Client: The target is an IrrE N-terminal-like domain-containing protein from the Patescibacteria group: MGEANFSRCETLASDLLVKYGVTEPVVNVFQIAKGEGLELRFIKMPEKLQSVAGFLDIDKKIIFINNDDPTNRQTFTIAHELGHFKLDHKPEEYSVLLRHTTFNGNYTPVEQEANCFAANILVPKKMAEEIIDKYKITKDDIDLLAKMFGVSNEMMAFRAKRLNLWKTT

The starting design is a 68-residue minibinder: MTERERQDRLARRLLDEVERAYERRARQFLEAVAGEDPEIVAETLRRLEEAGDELFRAARDIVARRAQ

Predicted structure:
Amino acid sequence: MGEANFSRCETLASDLLVKYGVTEPVVNVFQIAKGEGLELRFIKMPEKLQSVAGFLDIDKKIIFINNDDPTNRQTFTIAHELGHFKLDHKPEEYSVLLRHTTFNGNYTPVEQEANCFAANILVPKKMAEEIIDKYKITKDDIDLLAKMFGVSNEMMAFRAKRLNLWKTT
Amino acid sequence: MTERERQDRLARRLLDEVERAYERRARQFLEAVAGEDPEIVAETLRRLEEAGDELFRAARDIVARRAQ
């Protein structure tokens, strides 16, 4: 297991956005996943698995999503599992996604790649930069930017920091 | 409370309502996928895309008002 390849994650996410003609948020990752041949199955997790947000069954090409999660969590779950599929990760290399997993957690390179893919497809860098510039969005309005992309405040905050979206001139 | 503050609160309430509508449309799409009726899946997908556009516009409009 080598180091995470974030450039590959960015390229694959960008290619999917082009394939599906996605030029503006909100990115419909549900449609992209279905178009890539994945079935989305929303399930009521058994009580002892209530901490599970979702997982990918690569053999059956099914993403299982915790039905009780809010929509922005489900969106991230789908993008994350789509990442495992598109990045050709092996089933033994990844695990179920947990509901209380944070963006600051320590993850294996494979999980880092899935997170990177999810961030790139849900909040594409060029799209975010263009929208910030067009509408003169400041970092004080990061919560509104999150709404514009249909993602959680937490995801947008990490994306903005990772991309250094509000550089000084 | 000033008129600008009143307008901001109304705009934020509208954004909350639009976001909840987006969440409802996403849930309806999920239910349609589980039911496996292609026509219902297509219609609920279309409605979800419309709701996403509305969410974007509602948030954008708040930002645009602040920029003035």

Where do they meet?

Consultant: Two binder helices cover a site running from the target's F30 and F42, past P25, to a helical patch around I131, Y135, L144, K147 and M148. Every structure and binding verdict here is predicted, not measured.

Client: Can you tell me whether F29Y with L30F improves or worsens predicted binding?

Consultant: Improves it. On the binder's first helix, Y29 still rests against target F30. The larger ring at binder position 30 keeps target F42 and adds target F30 and Q74, plausibly filling out an aromatic cluster, though some contacts elsewhere go. Both substitutions enter the running best.

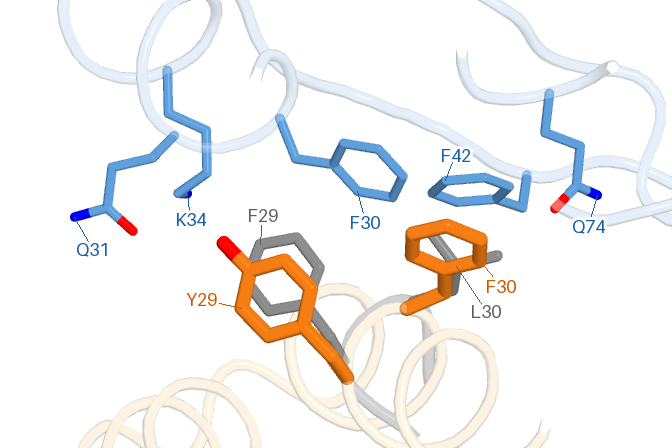
Binder L30F and F29Y near target F30, F42 and Q74, with old side chains gray, new ones orange and target residues blue. Only one of the repeated predictions is pictured each time, with dashes for its possible hydrogen bonds; the text counts only contacts that most of the models share.

Client: Does the E23P, V63R mutant hold on more tightly?

Consultant: Seemingly not; its predicted grip loosens greatly, and no reliable pose emerges. Binder E23 only grazed target T71, but proline may disrupt the first helix. On the second, arginine may crowd the spot V63 filled against target I137, D141 and L144.

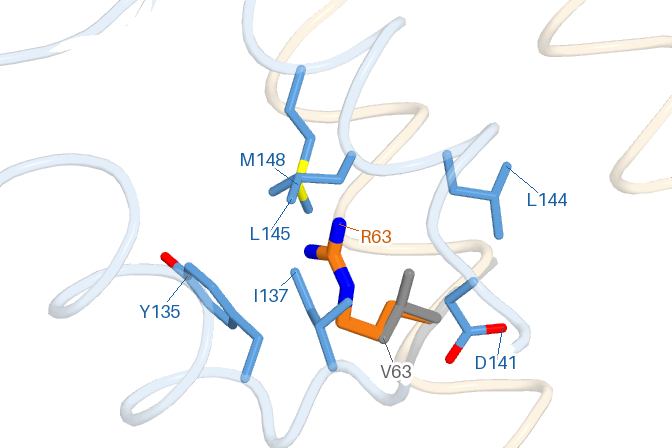
Binder V63R, laid onto the earlier pose, near target I137, D141 and L144.

Client: Does L55A with R66Y improve binding?

Consultant: No, it's predicted to be roughly neutral. Binder A55 still meets target K147, while Y66 gives up the salt bridge to target D141 and only brushes it and K136. The pose changes, so the bridge's worth is hard to judge. Neither substitution is kept.

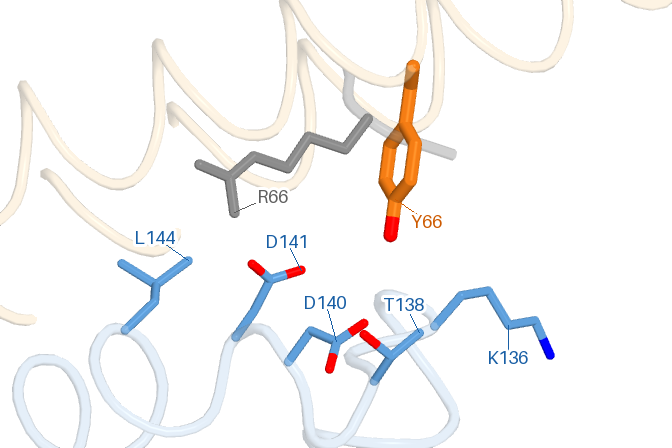
Binder R66Y near target K136 and D141.

Client: Is this a worse binder after F56L and R60L than the running best is?

Consultant: Yes, far worse in the prediction. Binder F56 lay against target P25, I131, Y135 and M148; leucine reaches only M148. Binder L60 keeps arginine's partners, Y135 and M148, so an underfilled hydrophobic pocket at 56 is the likelier cause.

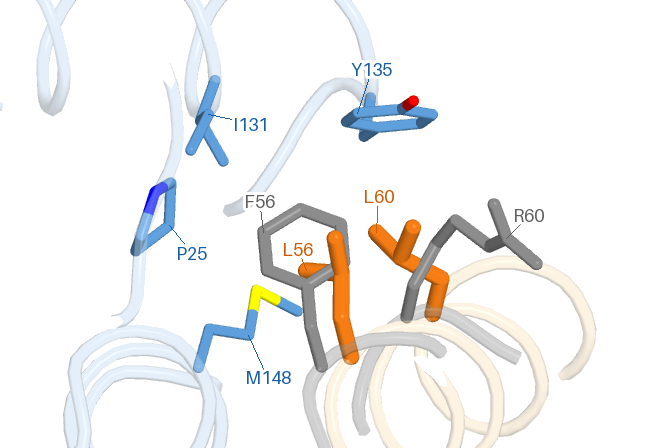
Binder F56L and R60L near target P25, I131, Y135 and M148.

Client: Give a verdict on E23S with F56W: tighter, looser, or same binding?

Consultant: Much looser, as modelled, with no dependable pose. Tryptophan may be too bulky for the pocket binder F56 occupied, although serine also replaces E23 beside target T71.

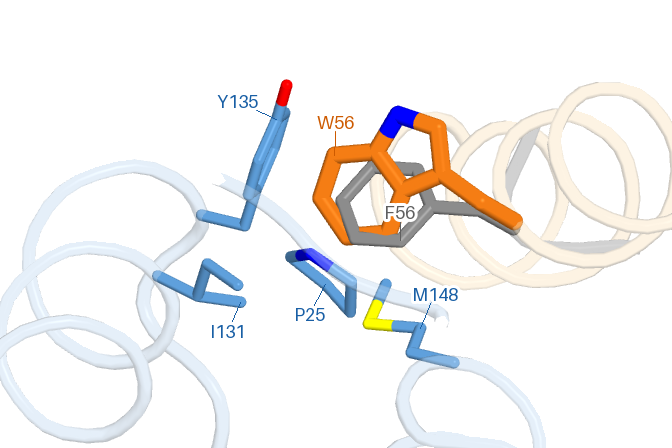
Binder F56W near target P25, I131, Y135 and M148.

Client: Does R27H with F56M improve or worsen predicted binding?

Consultant: Worsens it greatly, and the binder can't be placed with confidence. Binder R27 hydrogen-bonded to the backbone of target N67 and D69, which the shorter histidine may not reach. Methionine is hydrophobic but lacks F56's flat ring. Either could matter.

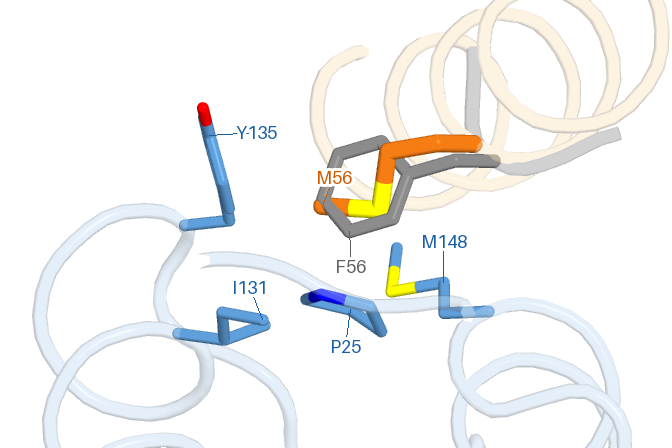
Binder F56M near target P25, I131, Y135 and M148.

Client: Does the Y29W, L45Q mutant hold on more tightly?

Consultant: Seemingly not; its modelled grip loosens. Binder W29 keeps target F30 and adds K34 and L40, and Q45 settles against target Q31, which leucine only skimmed. But binder R27 loses its hydrogen bond to target D69, perhaps because the larger ring nudges the first helix.

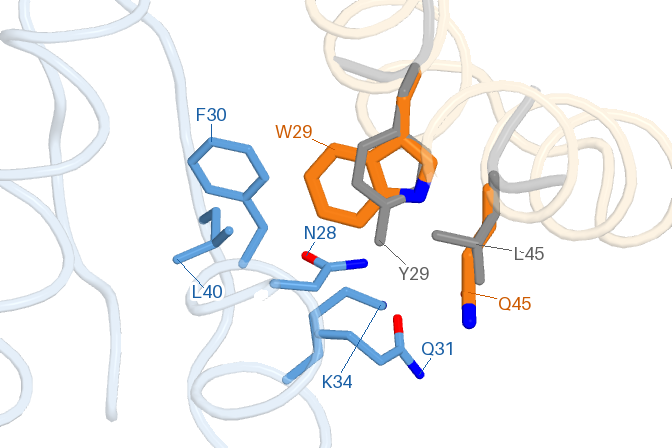
Binder Y29W and L45Q near target F30, Q31, K34 and L40.

Client: Does R60A with I62F improve binding?

Consultant: No, it makes predicted binding worse. Binder A60 keeps target Y135 but loses M148, suggesting that arginine's long stalk provides useful packing. Binder F62 simply meets target L144 as isoleucine did, and binder V63 loses target D141.

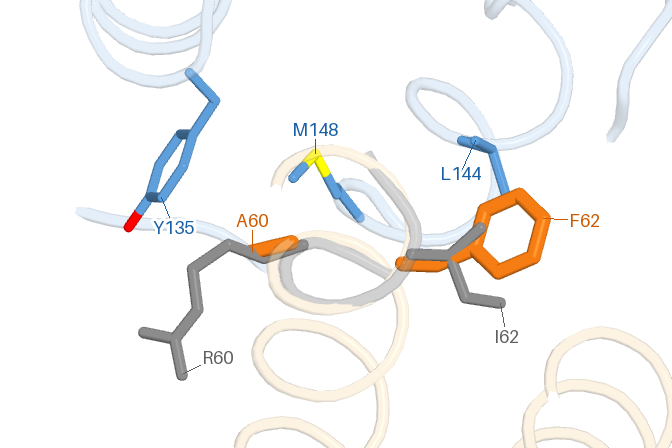
Binder R60A and I62F near target Y135, L144 and M148.

Client: Is this a worse binder after V18A and E49D?

Consultant: No, it's predicted to bind far better. Neither original side chain touched the target steadily; binder A18 still doesn't, and D49 only grazes target N28 and Q31. Elsewhere, binder Y22 and E23 engage target T71 and Y29 reaches target F42, while some second-helix contacts fade. The shorter side chains may let the helices reseat, but their own contacts don't explain the gain. Both join the running best.

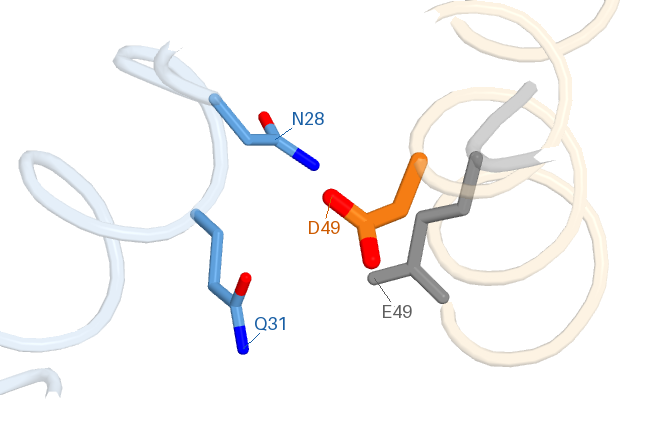
Binder E49D near target N28 and Q31.

Client: Your verdict on D49H with F56V?

Consultant: Much looser by prediction, with no trustworthy pose. Valine is probably too short to span target P25, I131 and M148 as binder F56 did, and histidine changes size and charge beside target N28 and Q31.

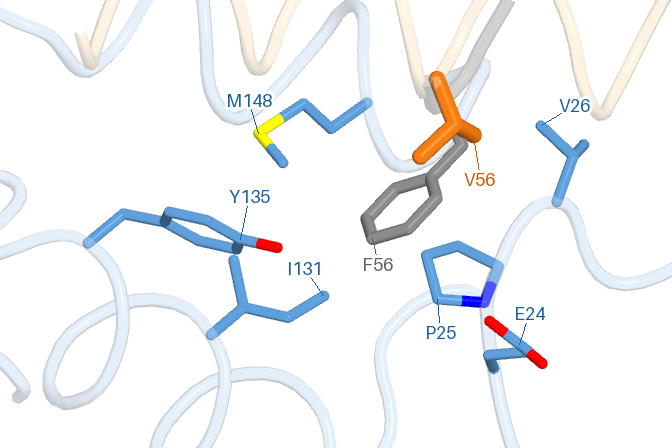
Binder F56V near target P25, I131 and M148.

Client: Can you tell me whether L55Y with A59S improves or worsens binding?

Consultant: Worsens it, in the model. Binder Y55 leans on target K147, which leucine only brushed, while S59 loses K147 and keeps M148. Binder E19 also loses its packing on K147, and E23 its hydrogen bond to target T71. Tyrosine may displace the lysine, or serine may be too polar for alanine's spot.

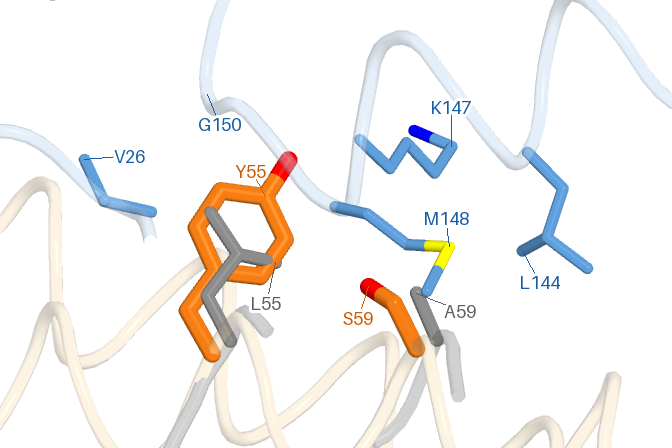
Binder A59S and L55Y near target K147 and M148.

Client: Does the L55Y, F56Q mutant hold on more tightly?

Consultant: Seemingly not; its predicted grip loosens sharply and the pose changes. Binder Y55 has no lasting contact, and Q56 leaves the pocket, just grazing target K48. This fares worse than the previous L55Y mutant, which suggests polar glutamine suits the pocket poorly.

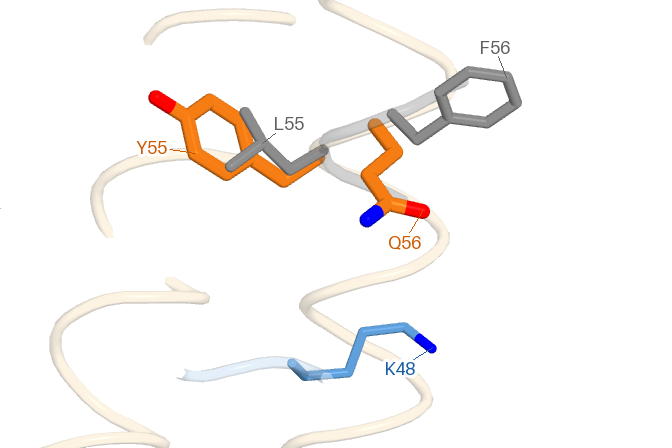
Binder F56Q and L55Y near target K48, with the old binder laid onto the new pose.

Client: Does Y22K with V63Y improve binding?

Consultant: No, it makes computed binding far worse. Binder K22 only skims target T71, where tyrosine sat firmly. Binder Y63 keeps valine's hydrophobic partners and adds hydrogen bonds to the backbone of target D141 and L145. The lost ring at 22 or crowding at 63 may outweigh those additions.

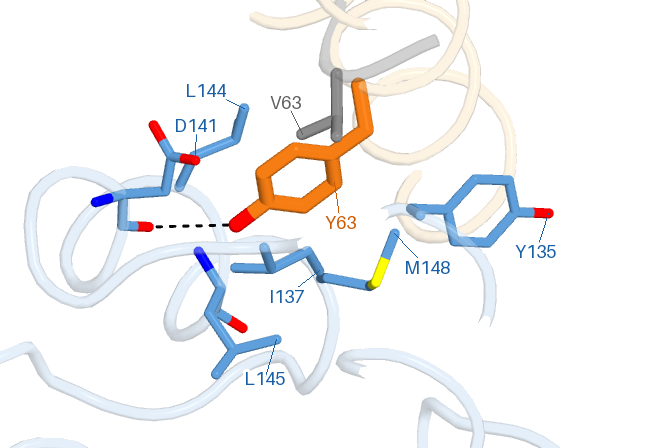
Binder V63Y near target I137, D141, L144 and L145.

Client: Is this a worse binder after Y29V and L48A?

Consultant: Yes, it's expected to bind far worse, in a different pose. Binder Y29 and L48 both covered target F30, and Y29 also met F42. Now V29 hardly reaches target F30, and A48 makes a backbone hydrogen bond to target T71. Shrinking both probably leaves the aromatic patch poorly covered.

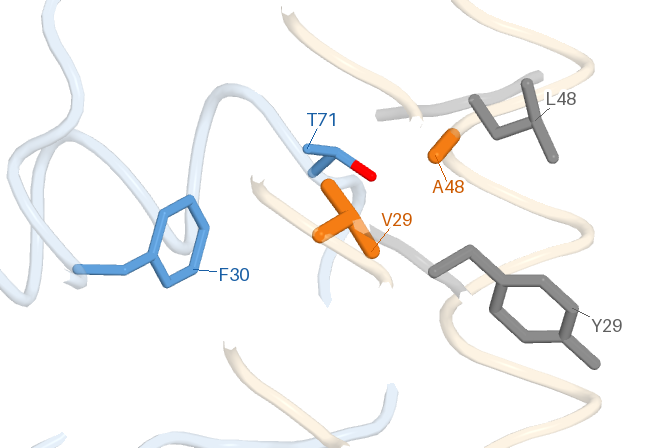
Binder Y29V and L48A near target F30 and T71, with the old binder laid onto the new pose.

Client: And F30L with I62V: tighter, looser, or same?

Consultant: Tighter, as predicted. Binder position 30 returns to leucine, keeping target F42 but releasing target F30 and Q74, while V62 retains target L144. Binder V33 gains target F42, L45 gains target F30, and F56 gains target E24, though V63 loses target Y135. Smaller side chains may let their neighbours settle closer, so the earlier gain needn't have come from L30F. Both substitutions enter the running best.

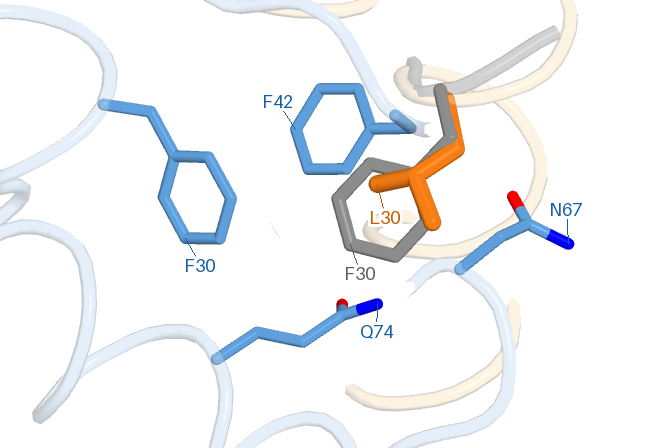
Binder F30L near target F30, F42 and Q74.

Client: Does A59L with R60V improve or worsen predicted binding?

Consultant: Worsens it greatly. Binder L59 has alanine's partners, target K147 and M148, while V60 keeps Y135 but loses M148. Binder L15 also loses target K147, and V62 loses target L144, as though the bulkier leucine props the surfaces apart.

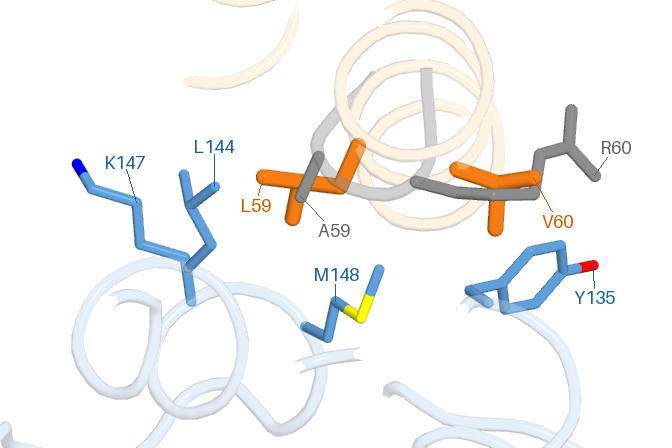
Binder A59L and R60V near target Y135, K147 and M148.

Client: Which design is best overall?

Consultant: The one carrying V18A, F29Y, E49D and I62V. Its modelled interface is confident, with D49 now hydrogen-bonded to target N28, and its predicted binding is far better than the start's. Its sequence is: MTERERQDRLARRLLDEAERAYERRARQYLEAVAGEDPEIVAETLRRLDEAGDELFRAARDVVARRAQ

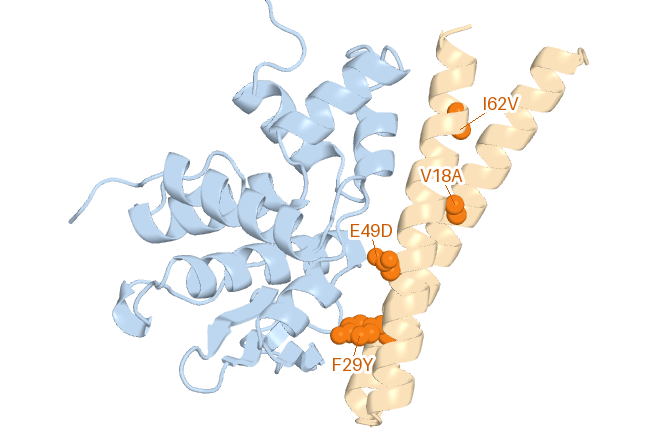
The final complex, target pale blue and binder pale orange, with side chains that differ from the start as orange spheres.

Client: What does this target want from a binder?

Consultant: Substitutions came in pairs, so single-position preferences are inferences. The predictions most consistently favor phenylalanine at binder position 56, against target P25, I131 and M148. Nearby they favor alanine at 59, arginine's long stalk at 60 over target Y135 and M148, and compact valines at 62 and 63 against target L144.

Around target F30 and F42, they favor binder Y29 with leucines at 30, 45 and 48. Binder Y22 sits against target T71, R27 bonds to the backbone of target N67, and short, acidic D49 suits target N28. Binder E19 and R66 form salt bridges with target K147 and D141, though the latter may be dispensable.

The predictions disfavor replacing binder F56, adding bulk at 59 or 63, shortening 60, putting proline in the first helix, or uncovering target F30. They favor a close fit across both patches over extra contacts from larger side chains.